Designing a nanobody against a molybdopterin synthase sulfur carrier subunit

How does a nanobody grip a surface where greasy side chains lie beside loops that offer polar backbone and an occasional charge? It must cover the nonpolar atoms closely without stranding polar groups away from water. That is the problem posed by this site on the molybdopterin synthase sulfur carrier subunit from Thermocladium. The structures and binding effects described here, however plausible, are computed rather than measured.

The target sequence is: MRIKVWFLATLFNLAGDLWINMAVPDGATINDLLQAISNIKPAVIHAVMDGERLKRDYIITVNGRDIAFLSGSMTVLREGDEVAIFPSLILS

The starting nanobody is: QVQLVESGGGLVQVGGSLRLSCVVSGSIDNVISVGWYRQAPGKRREMVADIFIGGNIFYAGSVKGRFTISRDNAKKTSYLQMNNVKPEDTGVYYCRLFASRMYWGQGTQVTVSS

Backbone model:
């Protein structure tokens, strides 16, 4: 299945692309997508991940919905989903 | 149906100023950000400025200090104030709205002449 991934705000500079299309297996999760991204954009993943966890400074949305309100990294993706990665507005 | 309409593009002299406007029509829920992007001939579309609903604003390094993004939520309008323009600012400027999906305008041409 095809997933469109957007690198917004400060991540645009790090990714070098505004968006990419990713081919992932049917039934793939956000975790599977992040692993696939690490193969082509490792600098982005290093910036947003702490080990296997998304840093608190970043948000991932699926079709405009924060995965924190879905199943987190285990959120299942569907054909044509739009995934966006961007910095959180929260000051820590 | 959601539509984004850019206006204010045109010819501007090096060092001059131009103000772009983007009006959103239709109903949109859960807006996350509004941004301005540009594409020069032979180049990829790049971020110029992006303003997130919580108030955080991001600029491309090449325009920081020269361009200002703002919005008027009552008018469903965003603005890009372009000051001290340079030849490299030439391109098609697109308004983008980030909600359940990305919405794009048709673009407005900005041409910087010496």

Numbering runs sequentially along each chain, not by an antibody scheme, and every change is in the binder. At the start, the binder's I32 in CDR1, F52 in CDR2 and F98 in CDR3 converge on target F86. Binder N56 and F58 meet target L89 and P87, respectively. Binder Y37, M102 and W104 together cover target W6, L8 and L18, while binder R44 forms a salt bridge with target D17. Each trial modifies the best design so far, called the reference, and is compared with it.

Trial 1 combines I32→L, G54→R and S100→N, and there is reason to expect stronger binding. Leucine keeps the contact with target G64 but loses F86, arginine grazes target I90 where glycine grazed L89, and position 100 still only brushes target N63 and G64. These contacts do not explain the gain. All three changes enter the reference.

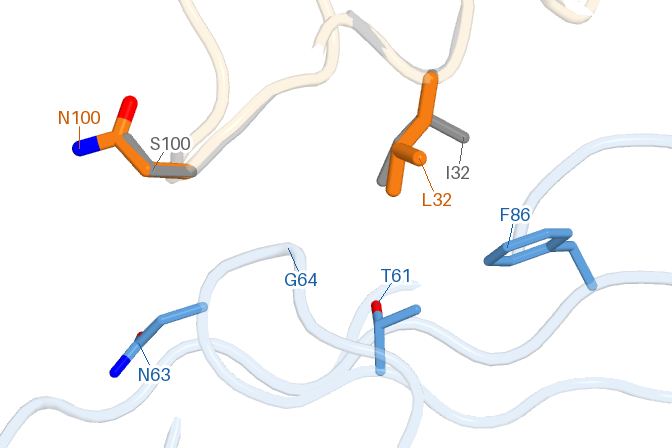
I32→L and S100→N near target T61, N63, G64 and F86, with old side chains gray, new ones orange and target residues blue. Dashes in these pictures mark polar contacts in a single prediction; only those that persist from model to model count as bonds in the text.

In trial 2, F52→Y, F58→V and A99→W send predicted affinity far down. Tyrosine trades target A9 and F86 for I90 and L91, while valine gives up the ring's contacts with target A9, T10 and P87. Position 99 stays peripheral. Binder M47 also loses target A9, and uncovering this patch probably outweighs new contacts from binder R44 and R54. The reference stands.

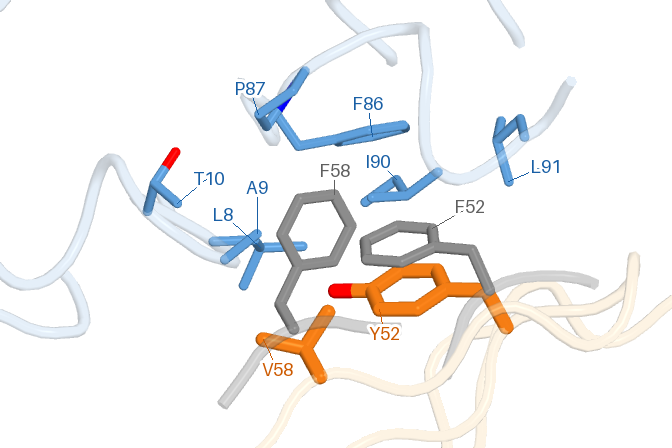
F52→Y and F58→V with target A9, T10, F86, P87, I90 and L91.

I read trial 3, L32→I with N56→V, as a predicted loss for binding. Position 32 still meets target G64, but valine lies against target I90 instead of L89, and binder F52 loses target A9. A polar side chain may suit position 56 better, though the two changes cannot be separated. Neither is kept.

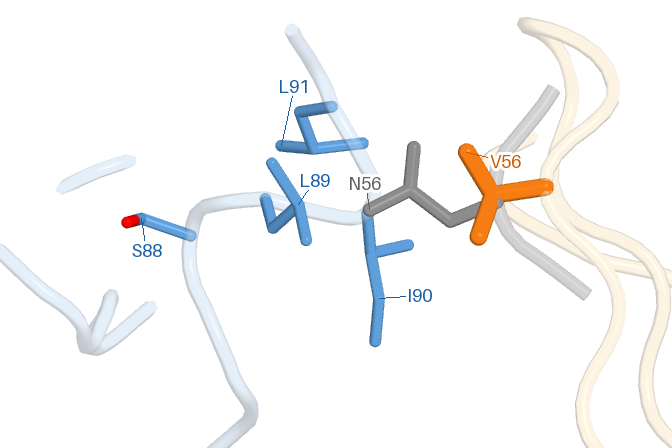
N56→V beside target S88, L89, I90 and L91.

Trial 4 makes R54→W, F58→L and M102→F, and binding is expected to be much weaker. The variant has no reliable placement, so its contacts are unknown. In the reference, binder F58 covers target A9, T10 and P87, and flexible M102 fits against target W6 and L8; reshaping either could spoil the fit.

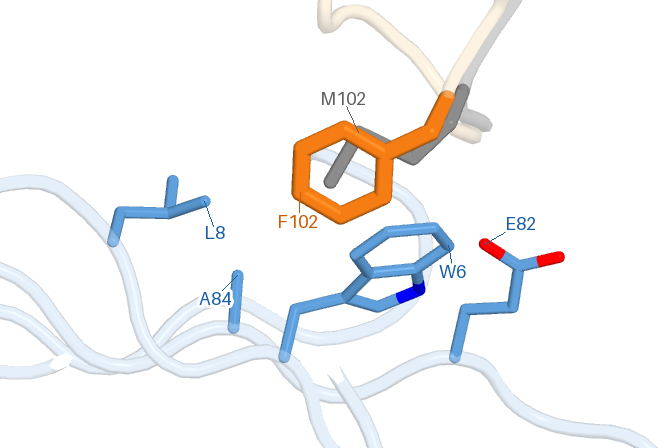
M102→F with target W6, L8, E82 and A84.

With F98→P and N100→G in trial 5, predicted affinity drops sharply, and no dependable complex emerges. The binder's F98 ring had spanned target L8, A84 and F86. Proline cannot reach as far and constrains the backbone, while glycine loosens it, so CDR3 may lose both packing and shape.

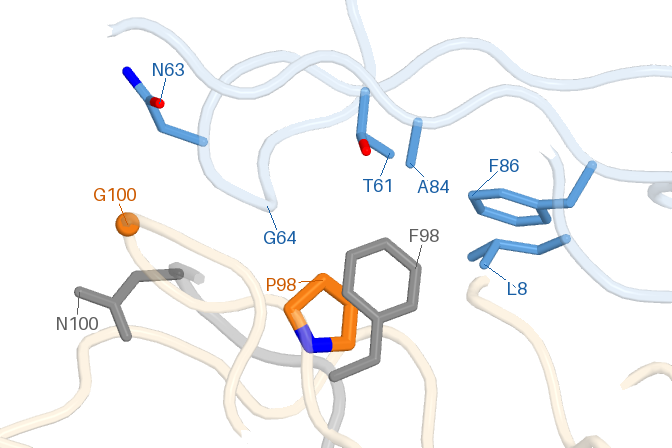
F98→P and N100→G with target L8, N63, G64, A84 and F86.

As I see it, N30→G with F58→Y in trial 6 is a predicted gain for binding. Position 30 makes no lasting target contact before or after, and tyrosine covers target A9, T10 and P87 just as phenylalanine did. Keeping a ring seems to preserve the fit, but the contacts do not explain the improvement. Both changes join the reference.

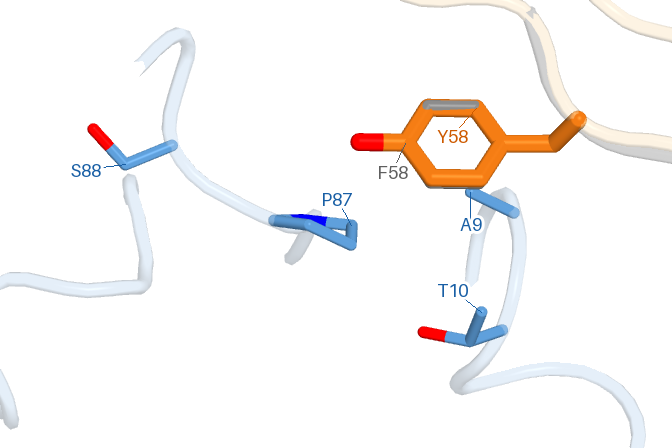
F58→Y with target A9, T10, P87 and S88.

Trial 7 brings R54→N, G55→M and Y58→P, with reason to expect much weaker binding. Position 54, which now rests on target L89, keeps that contact, and position 55 still has no stable partner. Proline retains target A9 but loses T10 and P87, making the missing ring a plausible cause.

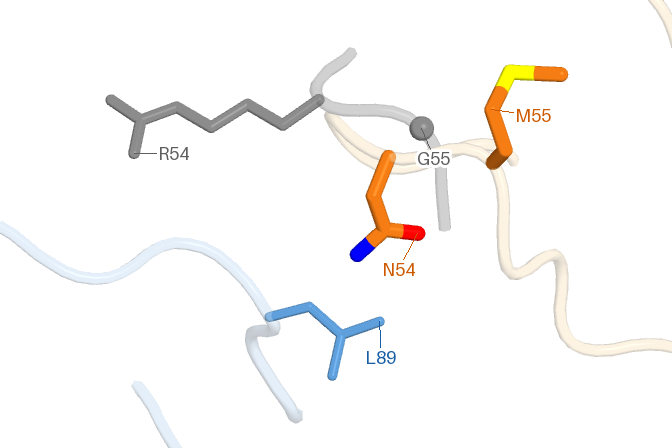
R54→N and G55→M near target L89, with the old binder laid onto the new pose.

For trial 8, F52→M with R101→Y, predicted affinity is far lower, and the binding geometry is uncertain. Binder F52 had pressed against target A9 and F86, whereas R101 only skimmed target E82. Methionine may be a poor substitute for a flat ring, although removing the arginine could also matter.

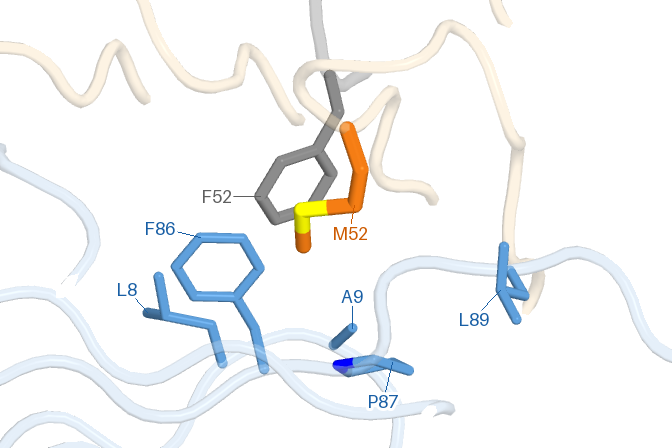
F52→M with target L8, A9, F86, P87 and L89.

I take trial 9, R54→Y with G55→V, as a large predicted loss for binding. Valine picks up target L89, but binder positions 54 and 56 both let go of it. Glycine permits backbone angles that valine resists, so the CDR2 turn may be distorted.

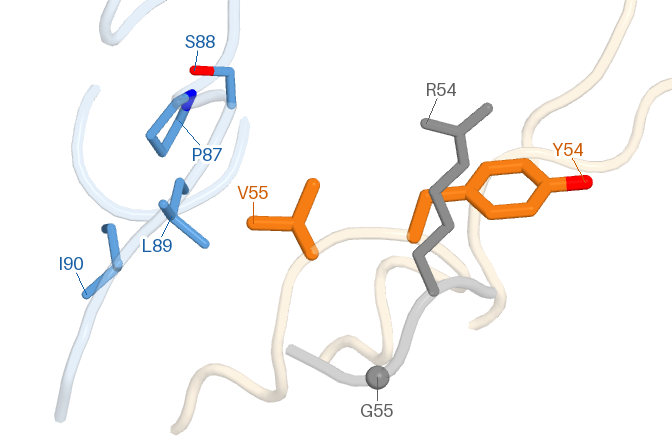
G55→V and R54→Y near target P87 through I90, with the old binder laid onto the new pose.

Trial 10 pairs N56→R with N100→S, and weaker binding is expected. Asparagine 56 had nestled against target L89; the longer arginine merely brushes target S88, L89 and L91. Position 100 keeps its faint contacts, so the looser fit at 56 is the likelier explanation.

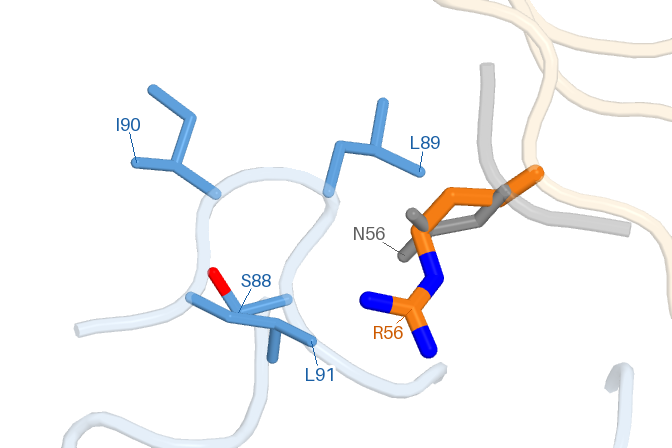
N56→R beside target S88, L89, I90 and L91.

In trial 11, L32→N, R54→F and R96→V take predicted affinity steeply down. The original residues met target G64, L89 and, lightly, L8, respectively. Putting a polar amide in place of leucine might cost packing, but the variant cannot be placed well enough to tell.

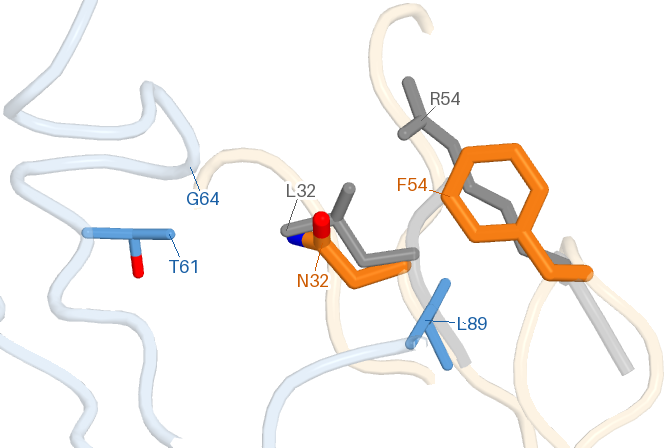
R54→F and L32→N near target T61, G64 and L89, with the variant laid onto the reference pose.

To my eye, L32→G with F52→K in trial 12 is a major predicted loss for binding. No trustworthy arrangement results. Glycine removes the side chain that met target G64, and lysine puts a charge where a ring met nonpolar target A9 and F86; either could be costly.

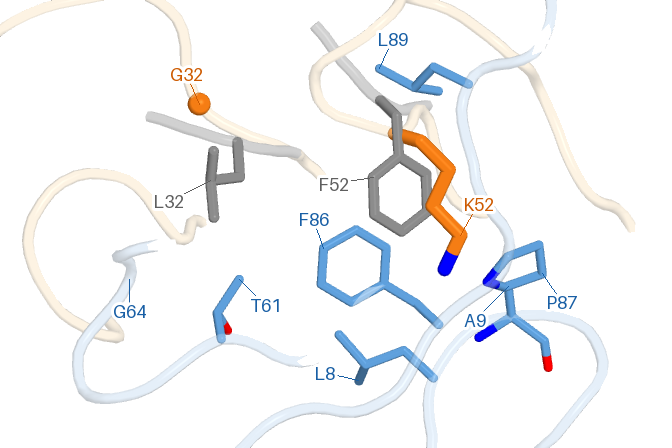
F52→K and L32→G near target A9, G64 and F86, with the variant laid onto the reference pose.

Trial 13 introduces F52→Y, N56→S and A99→D, and there is reason to expect far weaker binding. The new contacts are unresolved. Tyrosine adds a hydroxyl where the binder met target A9 and F86, serine shortens the reach toward target L89, and aspartate adds charge near target N63 and G64. As in trial 2, the tyrosine is suspect but not isolated.

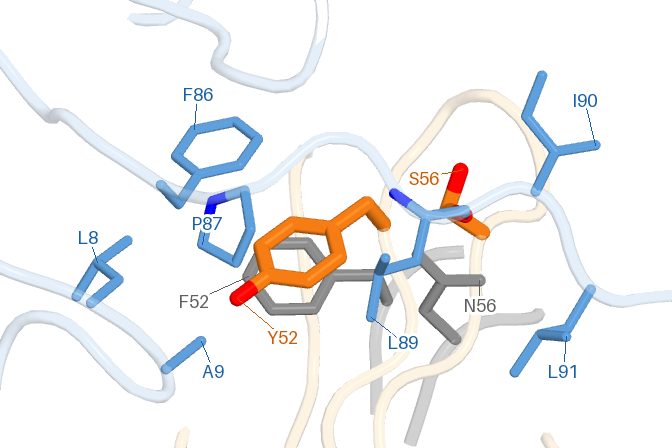
F52→Y and N56→S with target A9, F86, L89, I90 and L91.

With R54→L, N100→D and R101→W in trial 14, predicted affinity falls a long way, leaving no convincing pose. Binder R54 had rested on target L89, while the other two only grazed target N63, G64 and E82. Losing two positive charges and adding a negative one may matter, but these few contacts do not settle it.

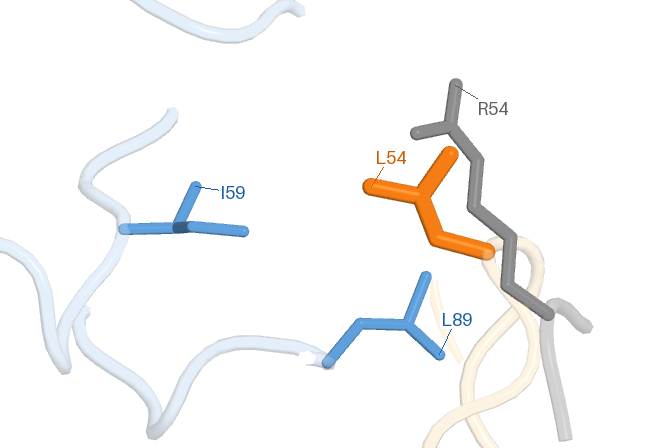
R54→L with target I59 and L89.

I see trial 15, N56→D with Y58→F, as a predicted gain for binding. Where asparagine met only target L89, aspartate fits against S88, L89 and I90 and hydrogen-bonds to the L89 backbone. A carboxylate is a good acceptor for a backbone NH, which may help secure this loop. Phenylalanine keeps target A9, T10 and P87 and adds L89, though binder F52 loses target A9. Either change could contribute, and both enter the reference.

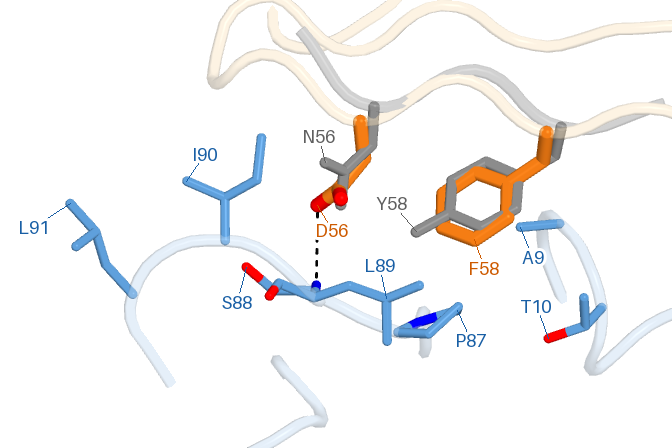
Y58→F and N56→D with target A9, T10 and P87 through L91.

Trial 16 makes L32→I and D56→N, and binding is expected to be much weaker. Isoleucine adds target F86, and binder F52 regains target A9 and L89. Asparagine, however, loses target S88, I90 and the backbone hydrogen bond. The extra nonpolar contacts apparently cannot compensate, although isoleucine may carry its own cost.

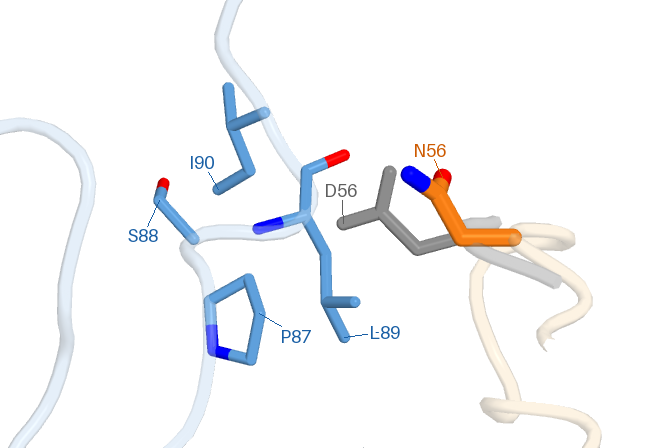
D56→N beside target P87, S88, L89 and I90.

For trial 17, F52→E, D56→Y and R101→F, predicted affinity is far down, with no reliable complex to inspect. Glutamate replaces the ring against target F86 with a charge, and tyrosine removes the carboxylate at the target L89 backbone. Both seem likelier causes than losing arginine's faint contact with target E82.

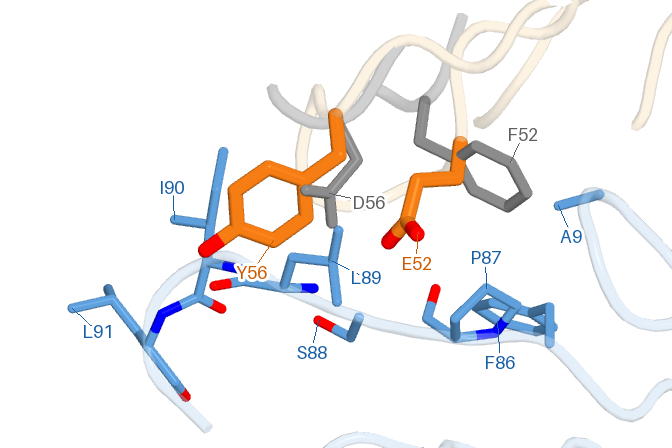
D56→Y and F52→E near target A9 and F86 through L91, with the variant laid onto the reference pose.

The best design is the reference from trial 15, carrying N30→G, I32→L, G54→R, N56→D and S100→N, with position 58 back to phenylalanine. It is predicted to bind far better than the start, through a confidently modelled interface.

Its sequence is: QVQLVESGGGLVQVGGSLRLSCVVSGSIDGVLSVGWYRQAPGKRREMVADIFIRGDIFYAGSVKGRFTISRDNAKKTSYLQMNNVKPEDTGVYYCRLFANRMYWGQGTQVTVSS

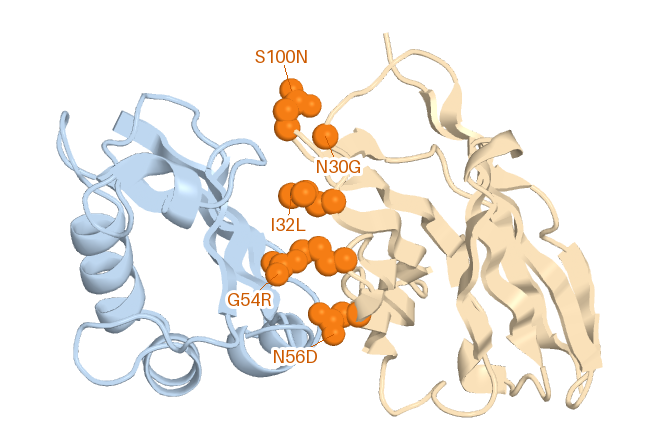
The whole final complex, with the target pale blue, the binder pale orange and side chains that differ from the start as orange spheres.

For this target, the predictions favor an aromatic center: binder F52 against target F86, binder F98 across target L8, A84 and F86, and phenylalanine or tyrosine at 58 over target A9, T10 and P87. Beside it, they favor a short hydrogen-bond acceptor, aspartate, at 56 for the target L89 backbone, along with leucine at 32, arginine at 54 and glycine at 55. Binder Y37, M102 and W104 still cover the target's W6, L8 and L18 patch, and binder R44 pairs with target D17, though of these only M102 is ever varied.

The predictions disfavor variants that replace binder F52, strip the ring from 58 or 98, put bulky hydrophobic residues at 54 through 56, or place glycine or asparagine at 32. Because every trial changes several residues, these preferences are inferences from combinations.